Redesigning a minibinder for a Roseateles response regulator

The target, a response regulator receiver domain-containing protein from Roseateles: MLNSATPTVLLVDDVPETLETLSAVLSADGFQVKTAGSAQEALELISREQPGALVSDLDMPGMNGYELARQVRSLYPDEVLLIALSGTLPSGKNALTNCFGFDHLLGKPVPVSVLEGLLRLENA

The starting design, a 73-residue minibinder: SQRERIRNMSIAQLEEAIANGKELIAAEEAKLAEMKADPDSDPERIESLERMIAGMKEILKEMEEELARKRAA

Predicted starting complex, target first:
């Protein structure tokens, strides 16, 4: 498969409503989306198929998003675009780069146009 | 590895990452304090957040050390 196509995006969040909402928006805009309700479920999905991008909440019970990112980087050092979602950043700052092992960190509510731009540009 | 990614960052990238990292850590510490004050908080989420903050602080320290190393060179 060529990397010029819209990537498979794995969304990881322990809040089902967030997964459903963001998945619906991205799918409607042409992305291939898979969802995981936990970091462990995400690792199981990744073991079966490497995603083009992982979009994960940081604050999760059990394995957190930071720990998930470390696991993914151990398996795929540079092959997966890692984007973190944080509910604790001020609204005036919507995106950070090269933050704690993530390629990007986005604030919530998720700026969907920014997220989609990153997903298309980083995989084009 | 995280250490390799830090070593490959420019001085400007390290300065920006450190400033952003401090902001994020402060926000997560405030959230942790709120959770610890609430007796109904899930202990598993508290422990997860504690590990996350500790890990973020370790990375911040590594970035600060690398920045100092690059500035000294």
């Amino acid at each position: 498969m060529l990397n010029s196509a819209t990537p498979t995006v794995l969304l990881v969040d322990d809040v089902p409503e967030t997964l459903e909402t963001l998945s619906a928006v991205l799918s409607a805009d042409g992305f291939q989306v898979k969802t995981a309700g936990s970091a462990q479920e995400a690792l199981e999905l990744i073991s079966r198929e490497q995603p083009g991008a992982l979009v994960s909440d940081l604050d999760m019970p059990g394995m957190n998003g930071y720990e998930l990112a470390r696991q993914v980087r151990s398996l795929y050092p540079d092959e997966v675009l890692l984007i973190a979602l944080s509910g604790t950043l001020p609204s005036g700052k919507n995106a950070l780069t090269n933050c704690f092992g993530f390629d990007h960190l986005l604030g919530k509510p998720v700026p969907v146009s920014v997220l989609e731009g990153l997903l298309r540009l980083e995989n084009a | 590895s995280q250490r390799e990614r830090i070593r490959n960052m420019s001085i400007a990238q390290l300065e920006e990452a450190i400033a952003n990292g401090k902001e994020l850590i402060a926000a997560e510490e405030a959230k942790l304090a709120e959770m610890k004050a609430d007796p109904d908080s899930d202990p598993e989420r508290i422990e997860s957040l504690e590990r996350m903050i500790a890990g973020m602080k370790e990375i911040l320290k590594e970035m600060e050390e690398e920045l100092a190393r690059k500035r000294a060179a």

The site combined a nonpolar patch, including the target's Tyr66, Leu96 and Phe100, with a loop running from Leu58 to Asn64 and charged residues such as Asp14, Asp59, Arg70 and Asp78. The binder's second and third helices supplied most of the contacts, with the first reaching toward target Asp78. All structures and binding outcomes here were computed, and none was measured.

Each step made substitutions in the binder and was compared with the template, meaning the best design up to that point.

Step 1. Changing glutamate 28 to lysine, in the second helix, left predicted affinity about the same. The glutamate had hydrogen-bonded to target Thr88. Lysine did too, while also bonding to Ser86 and forming a salt bridge with the target's Asp59. However, the binder's Lys31 and Arg45 lost their bridges to that aspartate, so the gains may have been offset. The substitution was not kept.

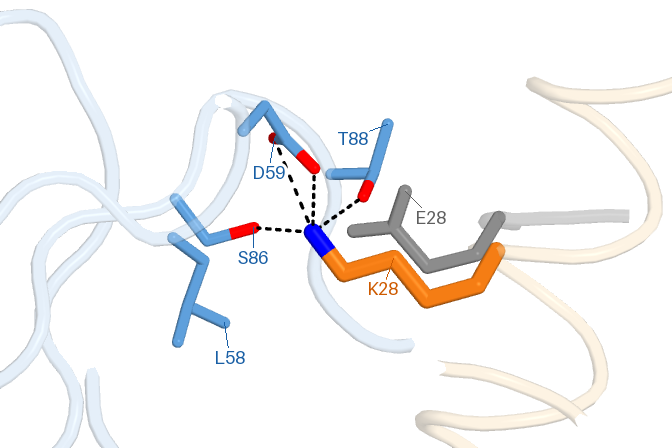
Glutamate 28 to lysine near target Asp59, Ser86 and Thr88, with the old side chain in gray, the new one in orange and target residues in blue. The close-ups each come from a single predicted structure, whose polar contacts are dashed; some don't hold up in repeat predictions, and the text doesn't count them.

Step 2. Glutamate 28 to histidine, glutamate 44 to valine and methionine 52 to valine together gave a far poorer predicted binder. His28 rested against target Thr88 without the hydrogen bond, and Val44 gave up the glutamate's contacts with target Pro61 and Gly62. Val52 still touched target Asn64 and Tyr66 but no longer reached Leu58. Any of these losses could have contributed.

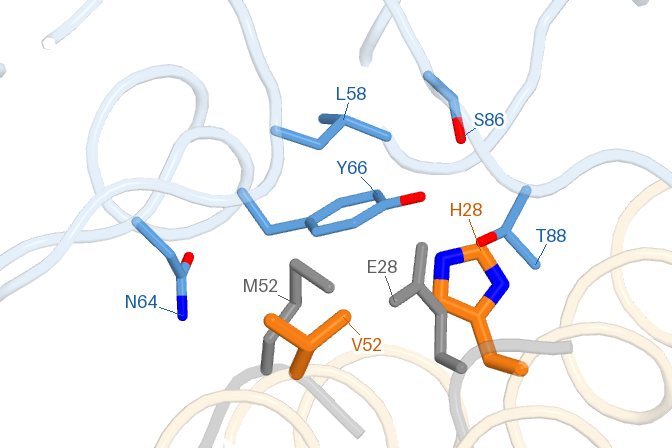
Methionine 52 to valine and glutamate 28 to histidine, with target Leu58, Asn64, Tyr66, Ser86 and Thr88.

Step 3. Alanine 54 to proline, in the third helix, was disfavored by the calculation. Neither residue made a lasting target contact, but nearby Met52 lost its packing against target Leu58. Proline lacks the backbone NH needed for helical hydrogen bonding, so it may have distorted this part of the binding helix.

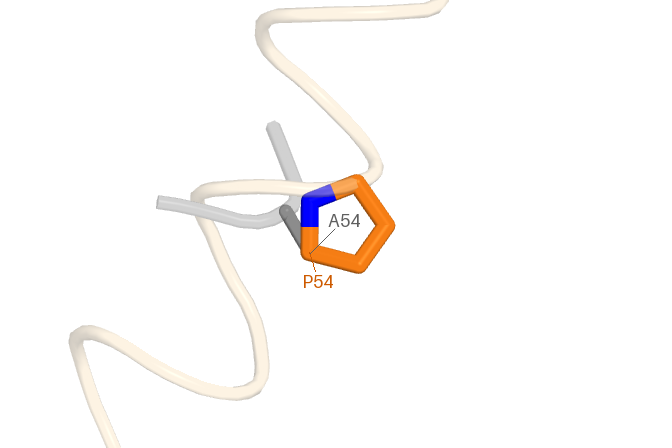
Alanine 54 to proline, with no target residue near enough to draw.

Step 4. Combining glutamine 2 to glutamate, glutamate 28 to lysine and glutamate 62 to phenylalanine increased predicted affinity, and this design became the template. Lys28 again engaged the target's Asp59, Ser86 and Thr88. Glu2, in the first helix, brushed target Tyr66 and Arg70 as well as Phe100 and Gly101, which the glutamine had grazed. Position 62, in the third helix, had no persistent target contact before or after. Since Lys28 alone had made little difference, the other substitutions probably mattered, separately or in combination with it.

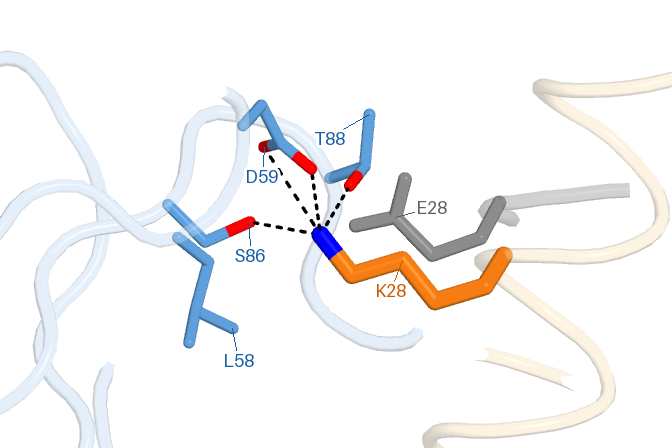
Glutamate 28 to lysine, shown with target Leu58, Asp59, Ser86 and Thr88.

Step 5. For methionine 56 to leucine, the predicted effect was negative. Both side chains packed from the third helix against target Tyr66 and Phe100, so the contacts alone did not explain the drop. Flexible, unbranched methionine may have fitted these rings better than branched leucine.

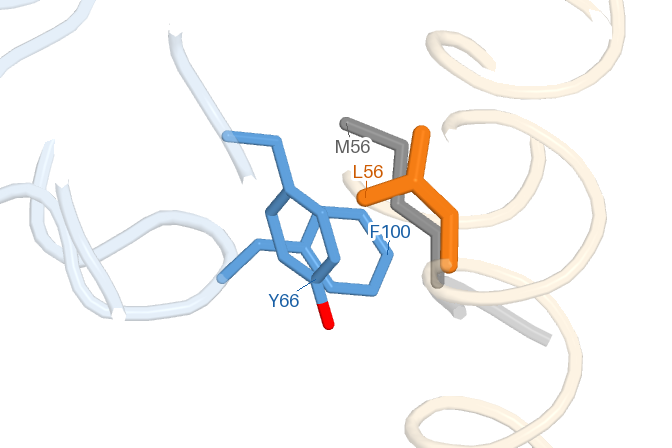
Methionine 56 to leucine beside target Tyr66 and Phe100.

Step 6. The calculation was essentially indifferent to changing asparagine 20 to threonine, and the template stood. This second-helix position kept its packing on target Leu96 but lost a hydrogen bond to the backbone of Thr97. The binder's Leu24 gained contact with Leu96, perhaps compensating.

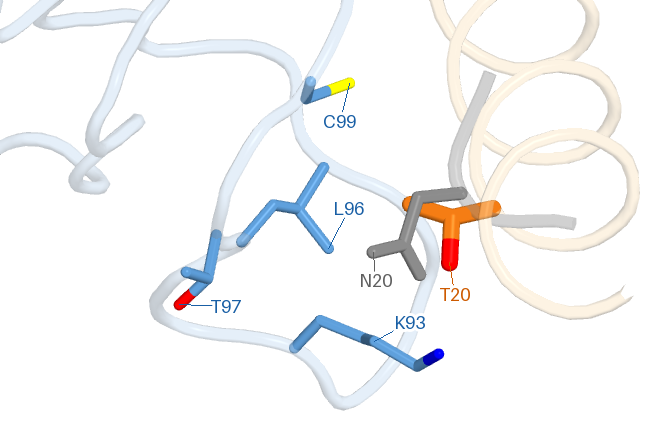
Asparagine 20 to threonine, with target Lys93, Leu96, Thr97 and Cys99.

Step 7. Changing methionine 56 to glutamate sharply decreased predicted affinity. Glutamate still lay against target Tyr66 and Phe100, and even hydrogen-bonded to the tyrosine. Partly burying a charge there probably cost more than that bond repaid. The binder's Lys28 also shifted to Tyr66, abandoning the target's Asp59, Ser86 and Thr88.

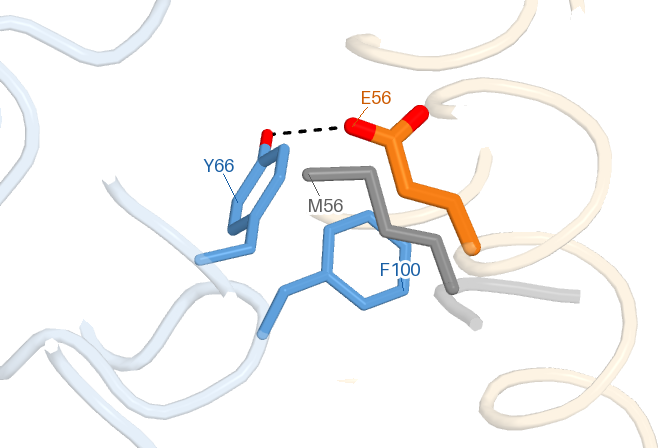
Methionine 56 to glutamate next to target Tyr66 and Phe100.

Step 8. Alanine 17 to valine, serine 48 to leucine and leucine 60 to phenylalanine were strongly disfavored as a set. The variant could not be placed reliably on the target, leaving its contacts unknown. In the template, Ala17 and Leu60 had only skimmed target Asn98 and Phe100, respectively, whereas Ser48 had hydrogen-bonded to Met60, Gly62 and Asn64 in the target's loop. Leucine's side chain cannot form such bonds, making it a plausible but unproven cause.

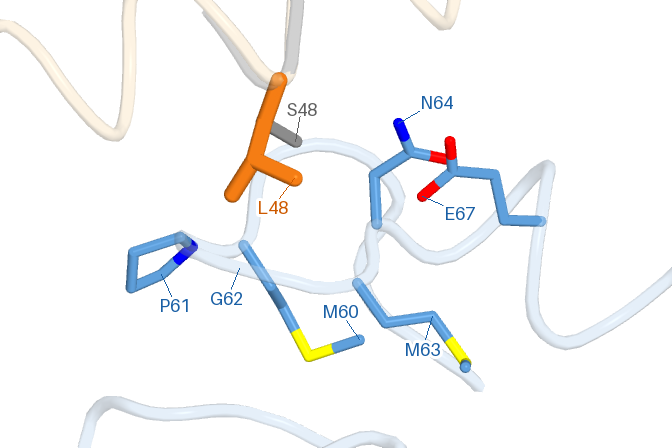
Serine 48 to leucine, laid onto the earlier design's pose, with the target's Met60 to Asn64 loop and Glu67.

Step 9. Serine 48 to tyrosine, on its own, produced a much poorer predicted binder. The serine's hydrogen bonds gave way to packing against target Pro61 and Gly62. Along the third helix, Glu44 lost its packing on Pro61 and its bond to Gly62, and Arg45 lost its salt bridge to target Asp14. The loop seemed to need a small polar residue here, a reading that also fitted the leucine in step 8.

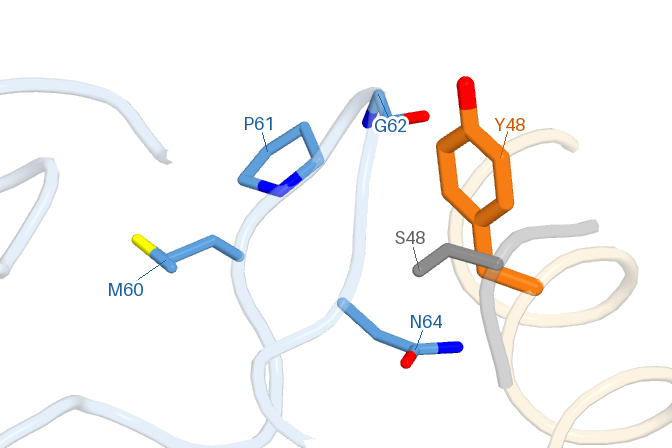
Serine 48 to tyrosine, with target Met60, Pro61, Gly62 and Asn64.

Step 10. The predicted effect of arginine 5 to aspartate, isoleucine 25 to phenylalanine and arginine 45 to asparagine was strongly negative. No dependable binding arrangement emerged. Previously, Arg5 and Arg45 had formed salt bridges with target Asp78 and Asp14, respectively, and Ile25 had packed on target Phe100. Removing positive charges opposite acidic residues may have hurt, as may the bulkier ring at position 25, but these effects could not be separated.

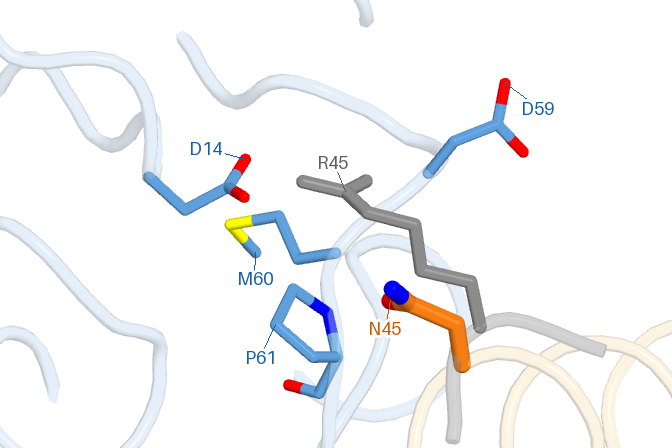
Arginine 45 to asparagine, with the target's Asp14, Asp59, Met60 and Pro61.

Step 11. With methionine 56 changed to tyrosine, predicted affinity decreased. The ring kept contact with target Tyr66 and Phe100, but the binder's neighboring Gly55 lost its backbone hydrogen bond to Tyr66. Branched, charged and aromatic replacements had now all fared worse, suggesting a preference for methionine's slim, nonpolar chain.

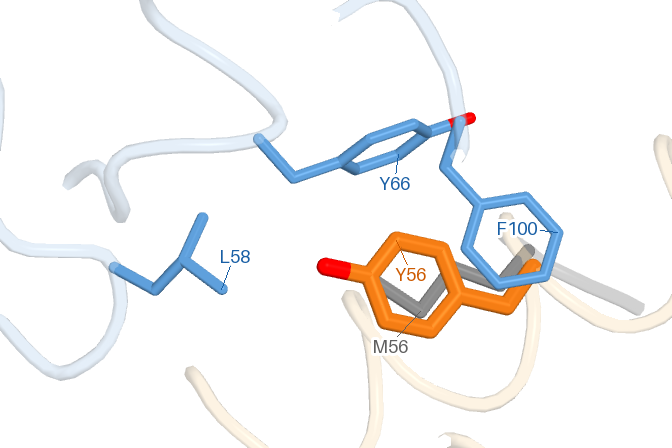
Methionine 56 to tyrosine among target Leu58, Tyr66 and Phe100.

Step 12. Asparagine 8 to arginine gave a better predicted binder and was carried forward. The asparagine, in the first helix, had made no regular contact with the target. The longer, positive arginine reached target Asp78 and formed a salt bridge, a likely source of the gain. The binder's Arg5 also came to rest against target Arg73.

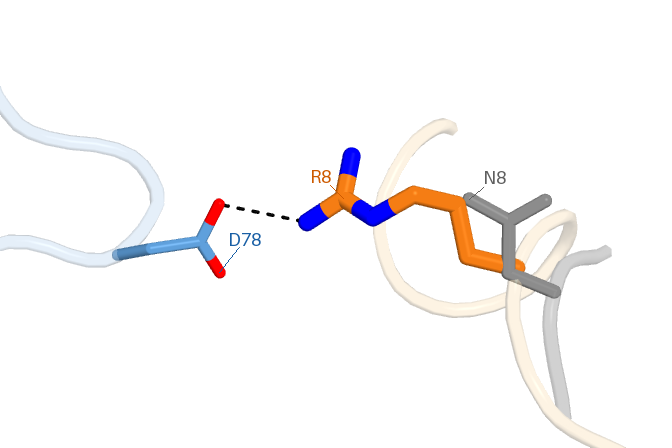
Asparagine 8 to arginine opposite target Asp78.

Step 13. Isoleucine 59 to aspartate was favored by the calculation and joined the template. Isoleucine had packed from the third helix against target Phe100. Aspartate kept that contact while adding a hydrogen bond to target Tyr66 and a salt bridge to Arg70. Unlike the glutamate at position 56, this acid had a positive partner, which may explain why a charge suited this edge of the patch.

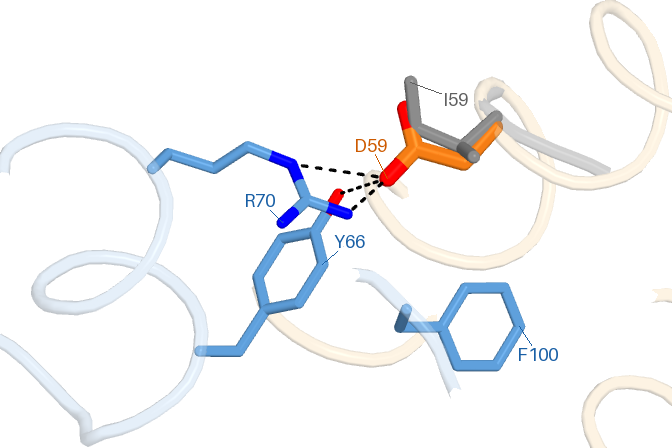
Isoleucine 59 to aspartate, with target Tyr66, Arg70 and Phe100.

Step 14. Changing leucine 60 to valine had no clear predicted effect and was not adopted. Valine packed against target Phe100, which leucine had only grazed, but the binder's Met63 lost its contact with the same ring. One nonpolar contact appeared to replace another along the third helix.

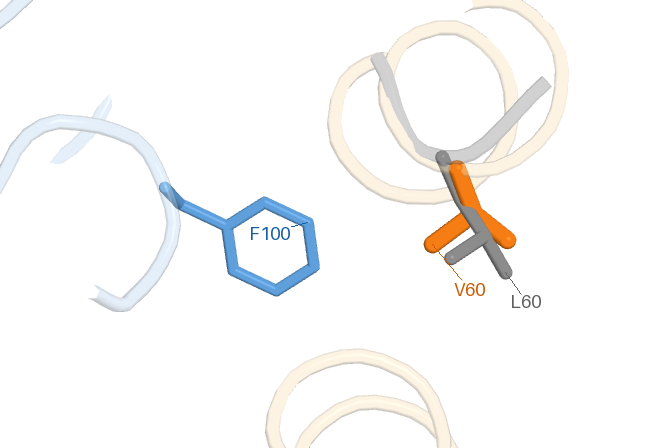
Leucine 60 to valine near target Phe100.

Step 15. After glutamate 16 was changed to glutamine, predicted affinity held roughly steady, so the glutamate stayed. Both residues hydrogen-bonded from the second helix to target Thr97, suggesting that the charge was unnecessary there.

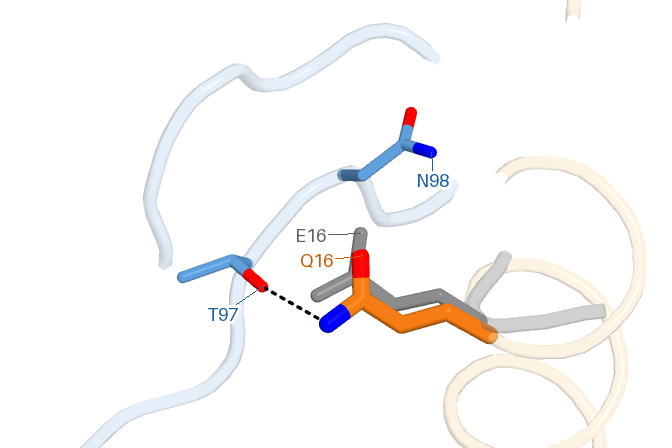
Glutamate 16 to glutamine, with target Thr97 and Asn98.

Step 16. Glutamate 44 to alanine made neither a better nor a poorer predicted binder, and the template was unchanged. Glutamate had packed on target Pro61 and Gly62 and bonded to the latter's backbone, while alanine made only glancing contact with Gly62. Those interactions apparently contributed little, which hinted that their loss was not the main problem in step 2.

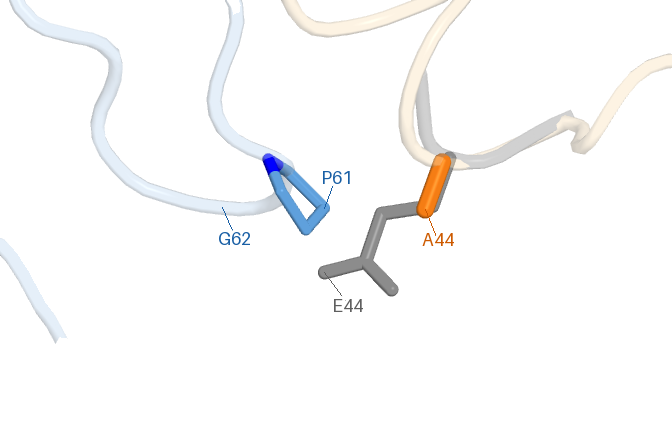
Glutamate 44 to alanine beside target Pro61 and Gly62.

Step 17. Arginine 5 to aspartate, arginine 8 to glutamate and leucine 24 to methionine together caused a large decrease in predicted affinity. Arg5 had bridged to target Asp78 and Asp103, and Arg8 to Asp78. Now Asp5 placed a like charge near Asp78, and Glu8 made no lasting contact. In the second helix, Met24 retained packing on target Phe100 and Leu105 but exchanged Leu96 and Cys99 for Leu89. The charge reversals were a likely cause, though the methionine could have contributed.

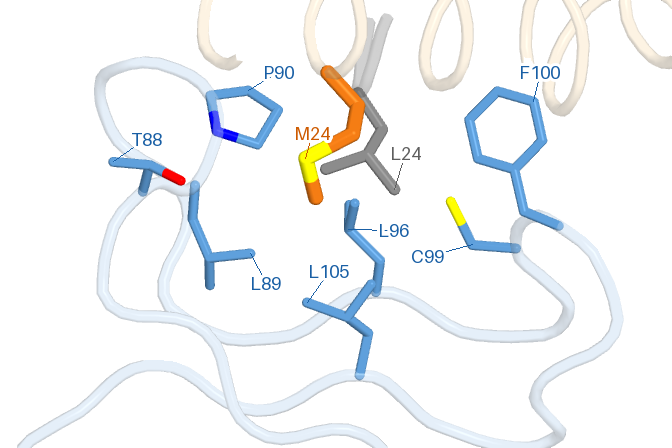
Leucine 24 to methionine, with target Leu89, Leu96, Cys99, Phe100 and Leu105.

Step 18. The calculation disfavored the combination of glutamate 2 to arginine, methionine 9 to leucine and glutamate 44 to aspartate. Glu2 had lain against target Arg70 and bonded to the backbone of Gly101. Arg2 bonded instead to target Tyr66 and Phe100 and packed more widely, but brought a positive charge close to Arg70. Leu9, in a binder loop, lost a faint contact with target Asn98, and Asp44 only brushed target Pro61 and Gly62. Repulsion at position 2 may have outweighed the new contacts, although it was not tested alone.

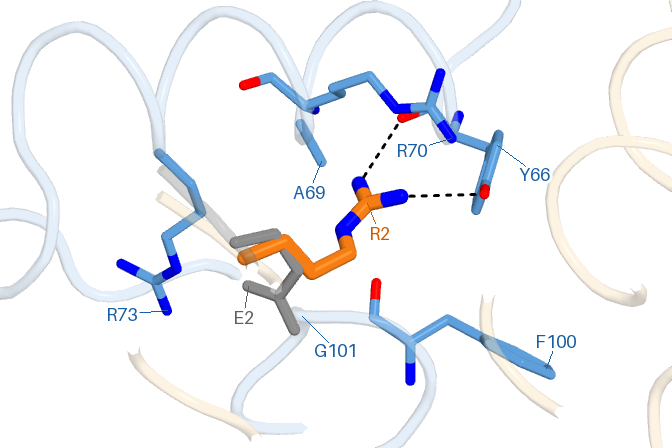
Glutamate 2 to arginine, with target Tyr66, Arg70, Arg73, Phe100 and Gly101.

The best design overall was the template from step 13: SERERIRRMSIAQLEEAIANGKELIAAKEAKLAEMKADPDSDPERIESLERMIAGMKEDLKFMEEELARKRAA

It carried glutamine 2 to glutamate, asparagine 8 to arginine, glutamate 28 to lysine, isoleucine 59 to aspartate and glutamate 62 to phenylalanine. It was a far better predicted binder than the starting design, with a confidently modelled interface.

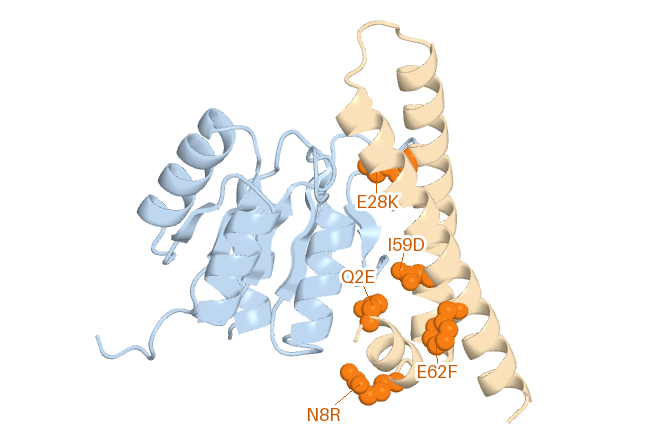
The final complex, with the target in pale blue, the binder in pale orange and the side chains that differ from the start as orange spheres.

For this target, the predictions favored a nonpolar center with well-matched charges around it. The binder's Leu24, Ile25, Met52 and Met56 covered the patch around target Tyr66 and Phe100, and methionine was preferred to every replacement tried at position 56. Position 48 appeared to need a small hydrogen-bonding side chain such as serine against the target's loop. At the edges, the calculations favored arginine at binder position 8, facing target Asp78, and aspartate at position 59, facing target Arg70. The binder's Arg5, Lys28 and Arg45 also paired with target acids, although the individual value of those pairings was not established. Positions 16, 20, 44 and 60 each tolerated a modest change.

The predictions argued against bulk at position 48, negative charge at 56 and proline at 54 in the binding helix. Less certainly, since the evidence came from combined substitutions, they also disfavored acids facing target Asp78 and a positive charge beside target Arg70.